The target was aspartyl-tRNA synthetase from Enterobacteriaceae, possibly a single domain of it.

Target sequence: MTFAEAERRYGSDKPDLRNPMELVDVADLLKSVEFAVFAGPANDPKGRVAALRVPGGAQLSRKQIDDYGNFVKIYGAKGLAYIKVNDRAKGLDGINSPVAKFLTADIVDAILERTGAQNGDMIFFGADNKKVVADALGARCV

Starting nanobody, numbered sequentially along the chain: QVQLVESGGGLVQAGGSLRLSCAASGSIAGVDFLGWYRQAPGKQRELVAAILMGGMLDYADSVKGRFTLSRDNAKNTVYLQMNSLKPEDTAVYYCNVWKGRDYWGQGTQVTVSS

All structures and outcomes described here were predicted by computation, and none was checked by experiment.

## Round 1: F33Y and D102I

With F33Y and D102I, the nanobody ranked far worse than the starting design, which remained the reference. In CDR1, F33 had rested against target F35, K101 and F102, while D102 in CDR3 had formed a salt bridge with that same lysine. The variant could not be placed reliably, so either the added hydroxyl or the lost charge may have been responsible.

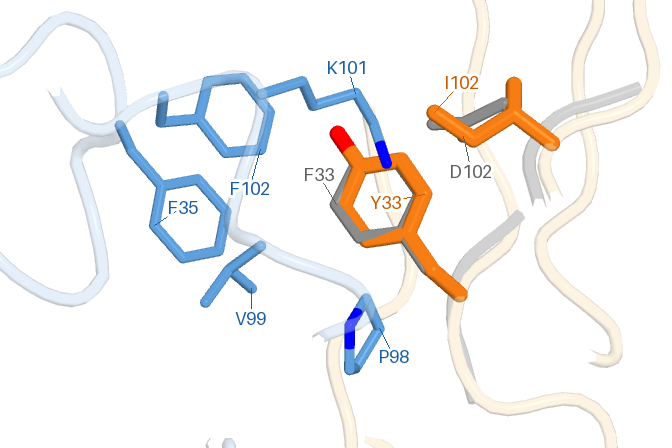
F33Y and D102I overlaid on the reference pose near target F35, K101 and F102, with old side chains in gray, new ones in orange and target residues in blue. Here and below, any dashes link polar atoms that lie close in one sampled model; the discussion ignores those that don't recur across predictions.

## Round 2: D32M

D32M made predicted binding much weaker. This CDR1 aspartate had paired with target R62, hydrogen-bonded to Y82 and lain against Y82 and P98. Methionine cannot form the salt bridge and accepts hydrogen bonds poorly, which may explain why no dependable pose emerged.

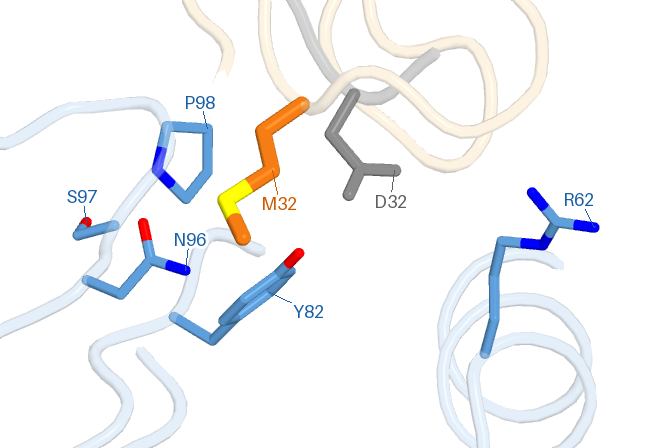
D32M beside target R62, Y82 and P98.

## Round 3: F33K, G54S and G100E

The combination of F33K, G54S and G100E ranked far worse. Lysine replaced a ring next to target K101, risking charge repulsion. The binder's G54 in CDR2 had only grazed target K73, and the backbone of G100 in CDR3 had hydrogen-bonded to target N96. The new pose was uncertain, and no single change could be blamed.

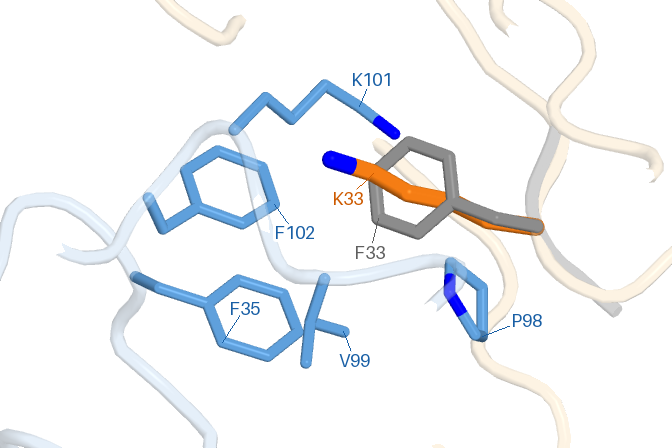
F33K overlaid on the reference pose near target F35, K101 and F102.

## Round 4: G30A, F33G and G54R

Predicted binding was far weaker with G30A, F33G and G54R, and the complex was poorly defined. G30 in CDR1 had merely brushed target R62. Likelier liabilities were the loss of the whole side chain at binder position 33 and the arrival of arginine near the positively charged target K73.

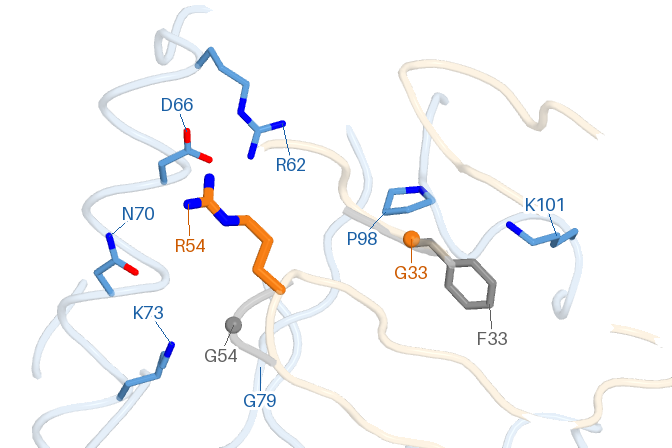
G54R and F33G overlaid on the reference pose, with target R62, K73 and K101.

## Round 5: F33K and D58L

Pairing F33K with D58L produced a far worse ranking. D58 in CDR2 had touched target V37, but without a trustworthy pose the leucine's contacts were unknown. The recurrence of F33K cast suspicion on a positive charge beside target K101, though it was never tested alone.

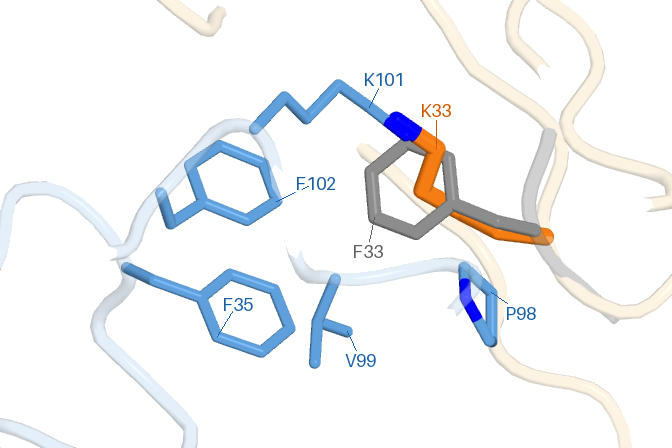
F33K overlaid on the reference pose among target F35, P98, K101 and F102.

## Round 6: D32E

D32E ranked far worse. Glutamate kept the salt bridge to target R62, the hydrogen bond to Y82 and the contact with P98, and it no longer sat close to the like-charged D66. Elsewhere, the binder's framework L47 lost touch with target F35. These contacts hardly explained so large a drop, though the extra methylene may have strained the fit.

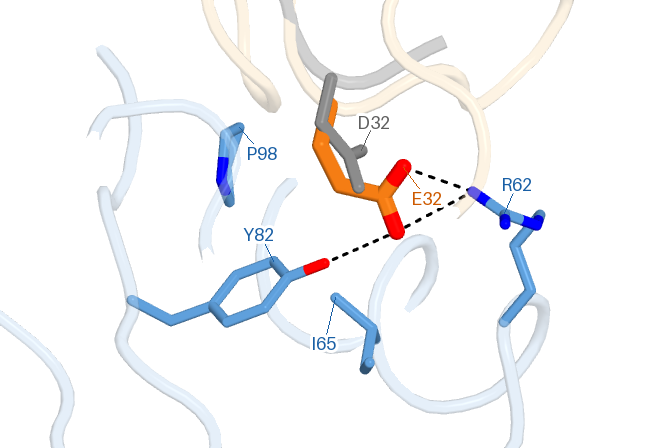
D32E beside target R62, I65, Y82 and P98.

## Round 7: D32N

With D32N, predicted binding was much weaker and the binder's position unresolved. Asparagine is about the size of aspartate and can hydrogen-bond, but it offers target R62 no negative charge. Together with the glutamate result, this suggested that both charge and length mattered.

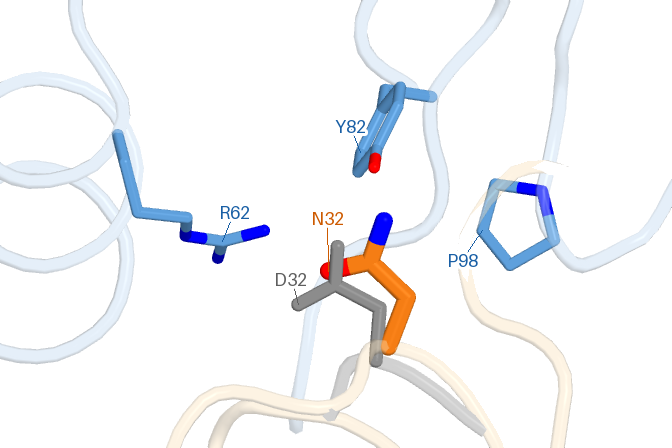
D32N overlaid on the reference pose near target R62, Y82 and P98.

## Round 8: D32Y and W98R

D32Y with W98R also ranked far worse, leaving no credible pose. In CDR3, W98 had spread across target Y82, N96, S97 and P98 and hydrogen-bonded to the S97 backbone. Trading that ring for a flexible, charged side chain may have compounded the loss of the binder's D32 salt bridge.

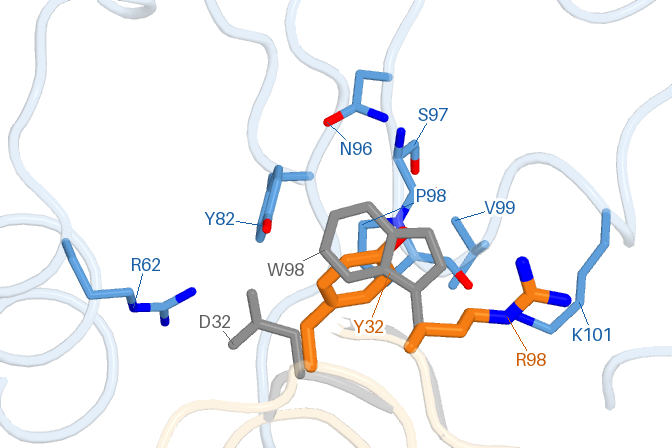
D32Y and W98R overlaid on the reference pose near target R62, Y82, S97 and P98.

## Round 9: G54S and D58G

G54S and D58G together left predicted binding far weaker. Serine added a small polar group near target K73, while glycine removed the side chain that had met V37. The modest original contacts did not account for the loss of a reliable pose.

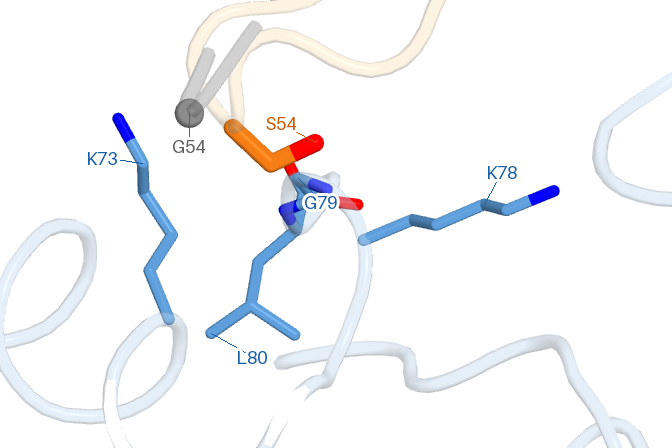
G54S overlaid on the reference pose near target K73, G79 and L80.

## Round 10: D32G, D58N and D102G

The design bearing D32G, D58N and D102G ranked far worse, and the starting sequence remained the reference. All the changes removed negative charges, including the partners of target R62 and K101. Losing those salt bridges plausibly explained the uncertain placement, while the effect of asparagine near target V37 could not be separated.

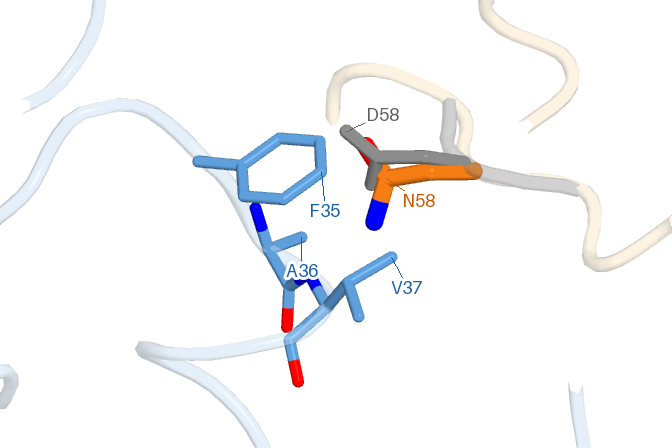
D58N overlaid on the reference pose near target F35, A36 and V37.

## Round 11: G30N and G54L

With G30N and G54L the design ranked better and became the reference. N30 only skimmed target R62 and D66, but L54 settled against G69, G79 and L80, where the glycines leave room for a nonpolar side chain. Binder L52 also gained target G79 and L80, although binder L47 lost F35 and binder M53 lost Y82. The contacts pointed to leucine as the main contributor, without isolating it.

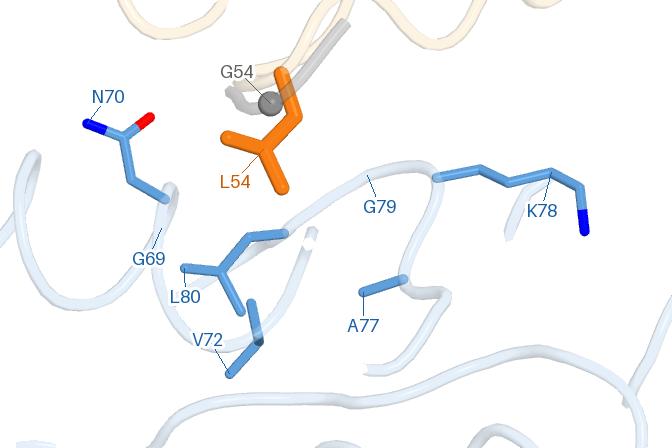
G54L beside target G69, G79 and L80.

## Round 12: F33L

F33L made predicted binding stronger and was carried forward. Leucine kept target F35 and F102 and exchanged K101 for P98. Binder L52 now reached target A81, and binder D58 hydrogen-bonded to the V37 backbone. A smaller hydrophobic group apparently suited this patch of rings and let CDR2 sit more closely.

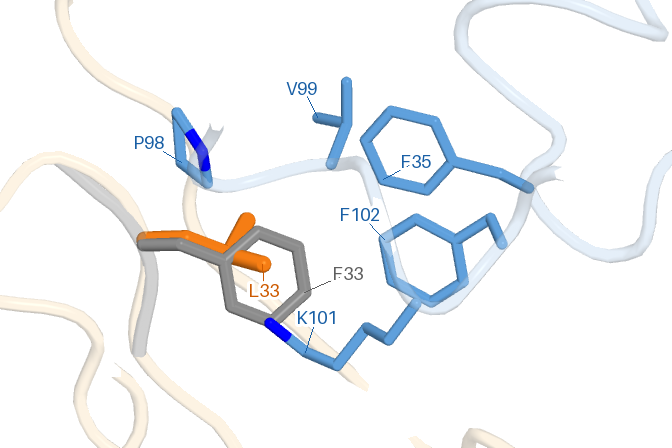
F33L among target F35, P98, K101 and F102.

## Round 13: D58S and W98Y

D58S plus W98Y ranked far worse than the new reference. D58 had lain along target F35, A36 and V37, hydrogen-bonding to the A36 and V37 backbone; the shorter serine retained only the F35 contact and the A36 bond. Tyrosine kept target S97 and P98 and hydrogen-bonded to N96, but lost Y82. Either loss could have mattered.

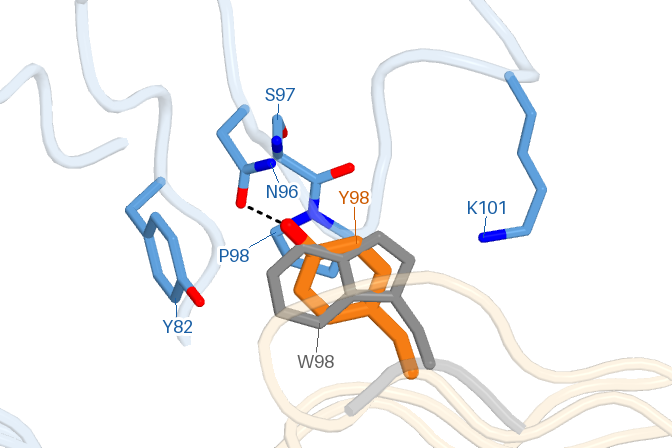
W98Y beside target Y82, N96, S97 and P98.

## Round 14: L54D

Predicted binding became much weaker with L54D. Aspartate gave up the leucine's fit against target G69, G79 and L80, barely reaching D66, K73 and L80. The pose shifted: binder Y37 and L47 gained hydrogen bonds to target K101 and E34, respectively, but binder D32 lost R62 and Y82. A charge seemed poorly suited to the surface leucine had covered.

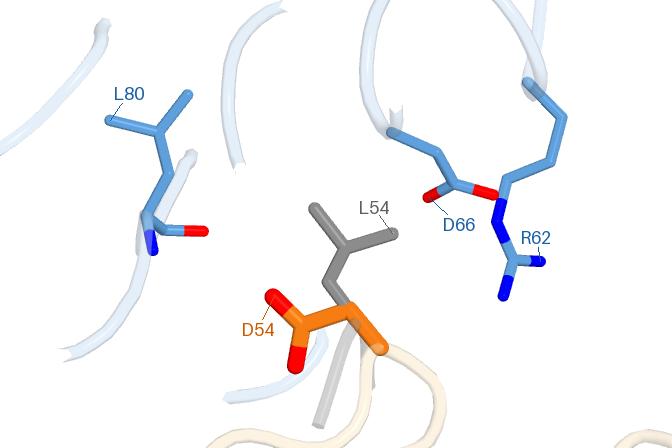
L54D near target R62, D66 and L80, with the old binder overlaid on the new pose.

## Round 15: A29S

A29S ranked about the same, and the reference was kept. Neither side chain at this CDR1 position made lasting contact with the target, so the hydroxyl presumably had little to influence.

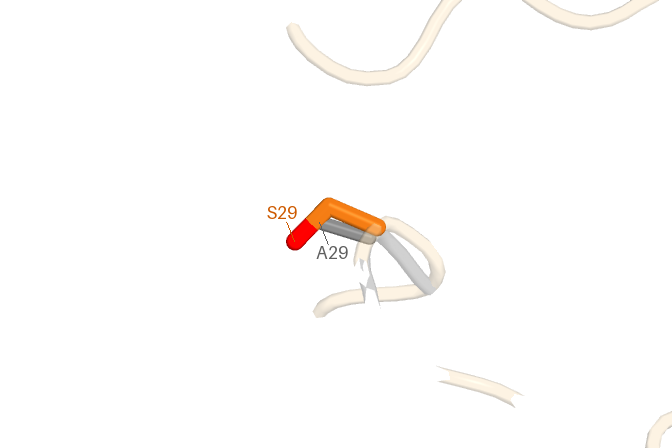
A29S, with no target residue close enough to be drawn.

## Round 16: M56A, W98Y and K99L

M56A, W98Y and K99L together ranked better and were all adopted. In CDR2, A56 kept target V37 and the backbone hydrogen bond to K78, shedding methionine's packing against that lysine. Y98 held S97 and P98, with less coverage than tryptophan. K99 had had no steady partner, whereas L99 lay against target R62, perhaps also easing repulsion.

Binder L54 gained target K73, while binder D58 lost V37 and binder D102 kept only its salt bridge to K101. No change could be credited alone, but the tolerance of Y98 here made D58S the likelier liability in round 13.

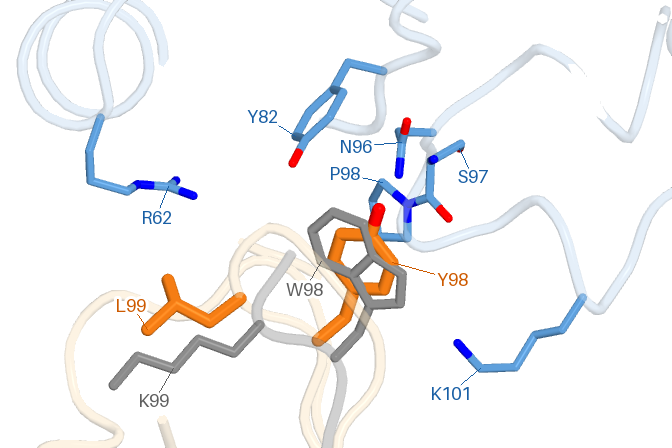
W98Y and K99L near target R62, Y82, S97 and P98.

## Round 17: L52Y, L54D and Y98A

L52Y, L54D and Y98A gave far weaker predicted binding and no convincing pose. Tyrosine may have crowded the space L52 had filled among target F35, G79, L80 and A81, and alanine removed the ring from S97 and P98. L54D had already been costly alone and might have sufficed.

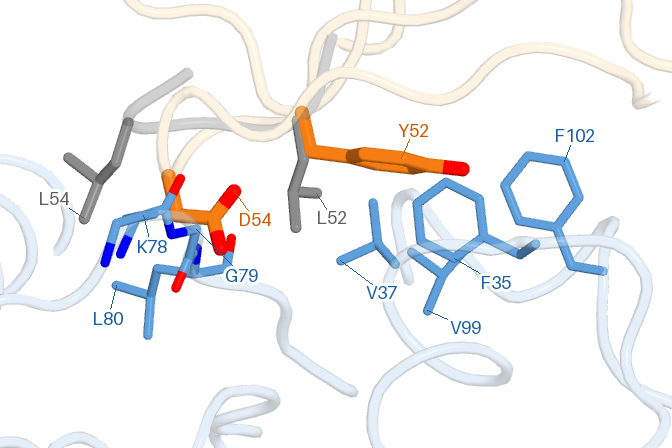
L52Y and L54D overlaid on the reference pose near target F35, G79 and L80.

## Round 18: L54Q, L57I and D58M

The variant with L54Q, L57I and D58M ranked far worse. Glutamine hydrogen-bonded to the target's L80 backbone but lost leucine's packing with G69, A77 and L80. Isoleucine lost a faint contact with V37, and methionine reached F102 at the price of the A36 hydrogen bond. Binder N30 and L52 gained target R62 and V37, respectively, but binder L33 lost F35 and P98, and L52 lost L80. The new contacts apparently could not offset the disrupted packing.

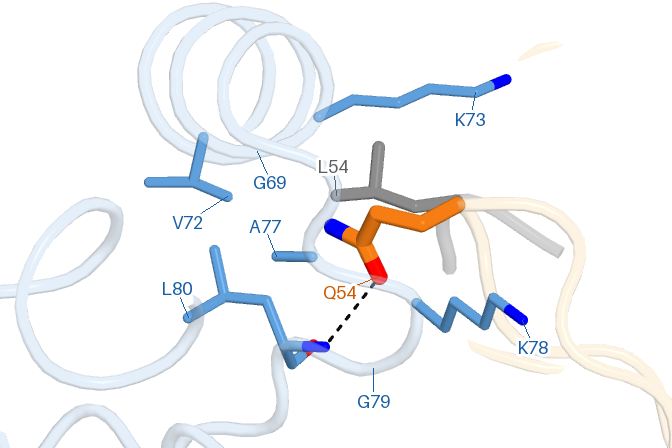
L54Q beside target G69, K73, A77, G79 and L80.

## The resulting design

The round 16 design was the best overall and ranked far better than the start, with a confidently predicted interface. It carried G30N, F33L, G54L, M56A, W98Y and K99L.

Final sequence: QVQLVESGGGLVQAGGSLRLSCAASGSIANVDLLGWYRQAPGKQRELVAAILMLGALDYADSVKGRFTLSRDNAKNTVYLQMNSLKPEDTAVYYCNVYLGRDYWGQGTQVTVSS

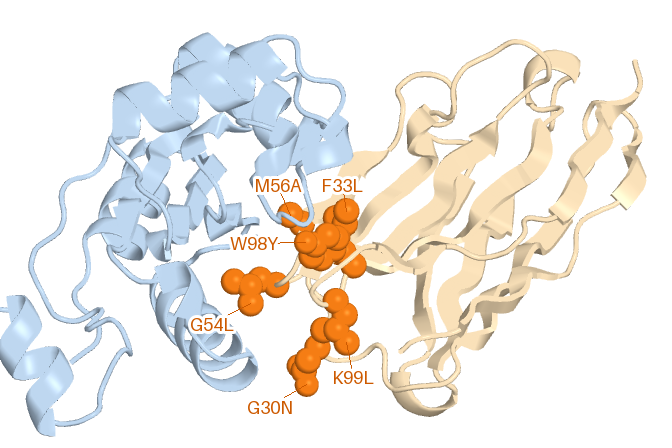
The final complex, with the target in pale blue, the binder in pale orange and side chains that differ from the start as orange spheres.

The predictions favored a short, acidic side chain at binder position 32, facing target R62 and Y82. Around it they favored hydrophobic packing: L33 against target F35, P98 and F102, and L52, M53 and L54 around target L80. Framework Y37 and L47 covered target F102.

With less certainty, since they were only varied in combinations, the predictions favored aspartate at binder position 58 for the target's A36 backbone, an aromatic ring at 98 over S97 and P98, leucine at 99 beside R62, and aspartate at 102 opposite K101. Alanine sufficed at 56. They argued against lengthening or neutralizing D32, placing charged or polar groups at 33 or 54, and trading nonpolar packing for an extra hydrogen bond.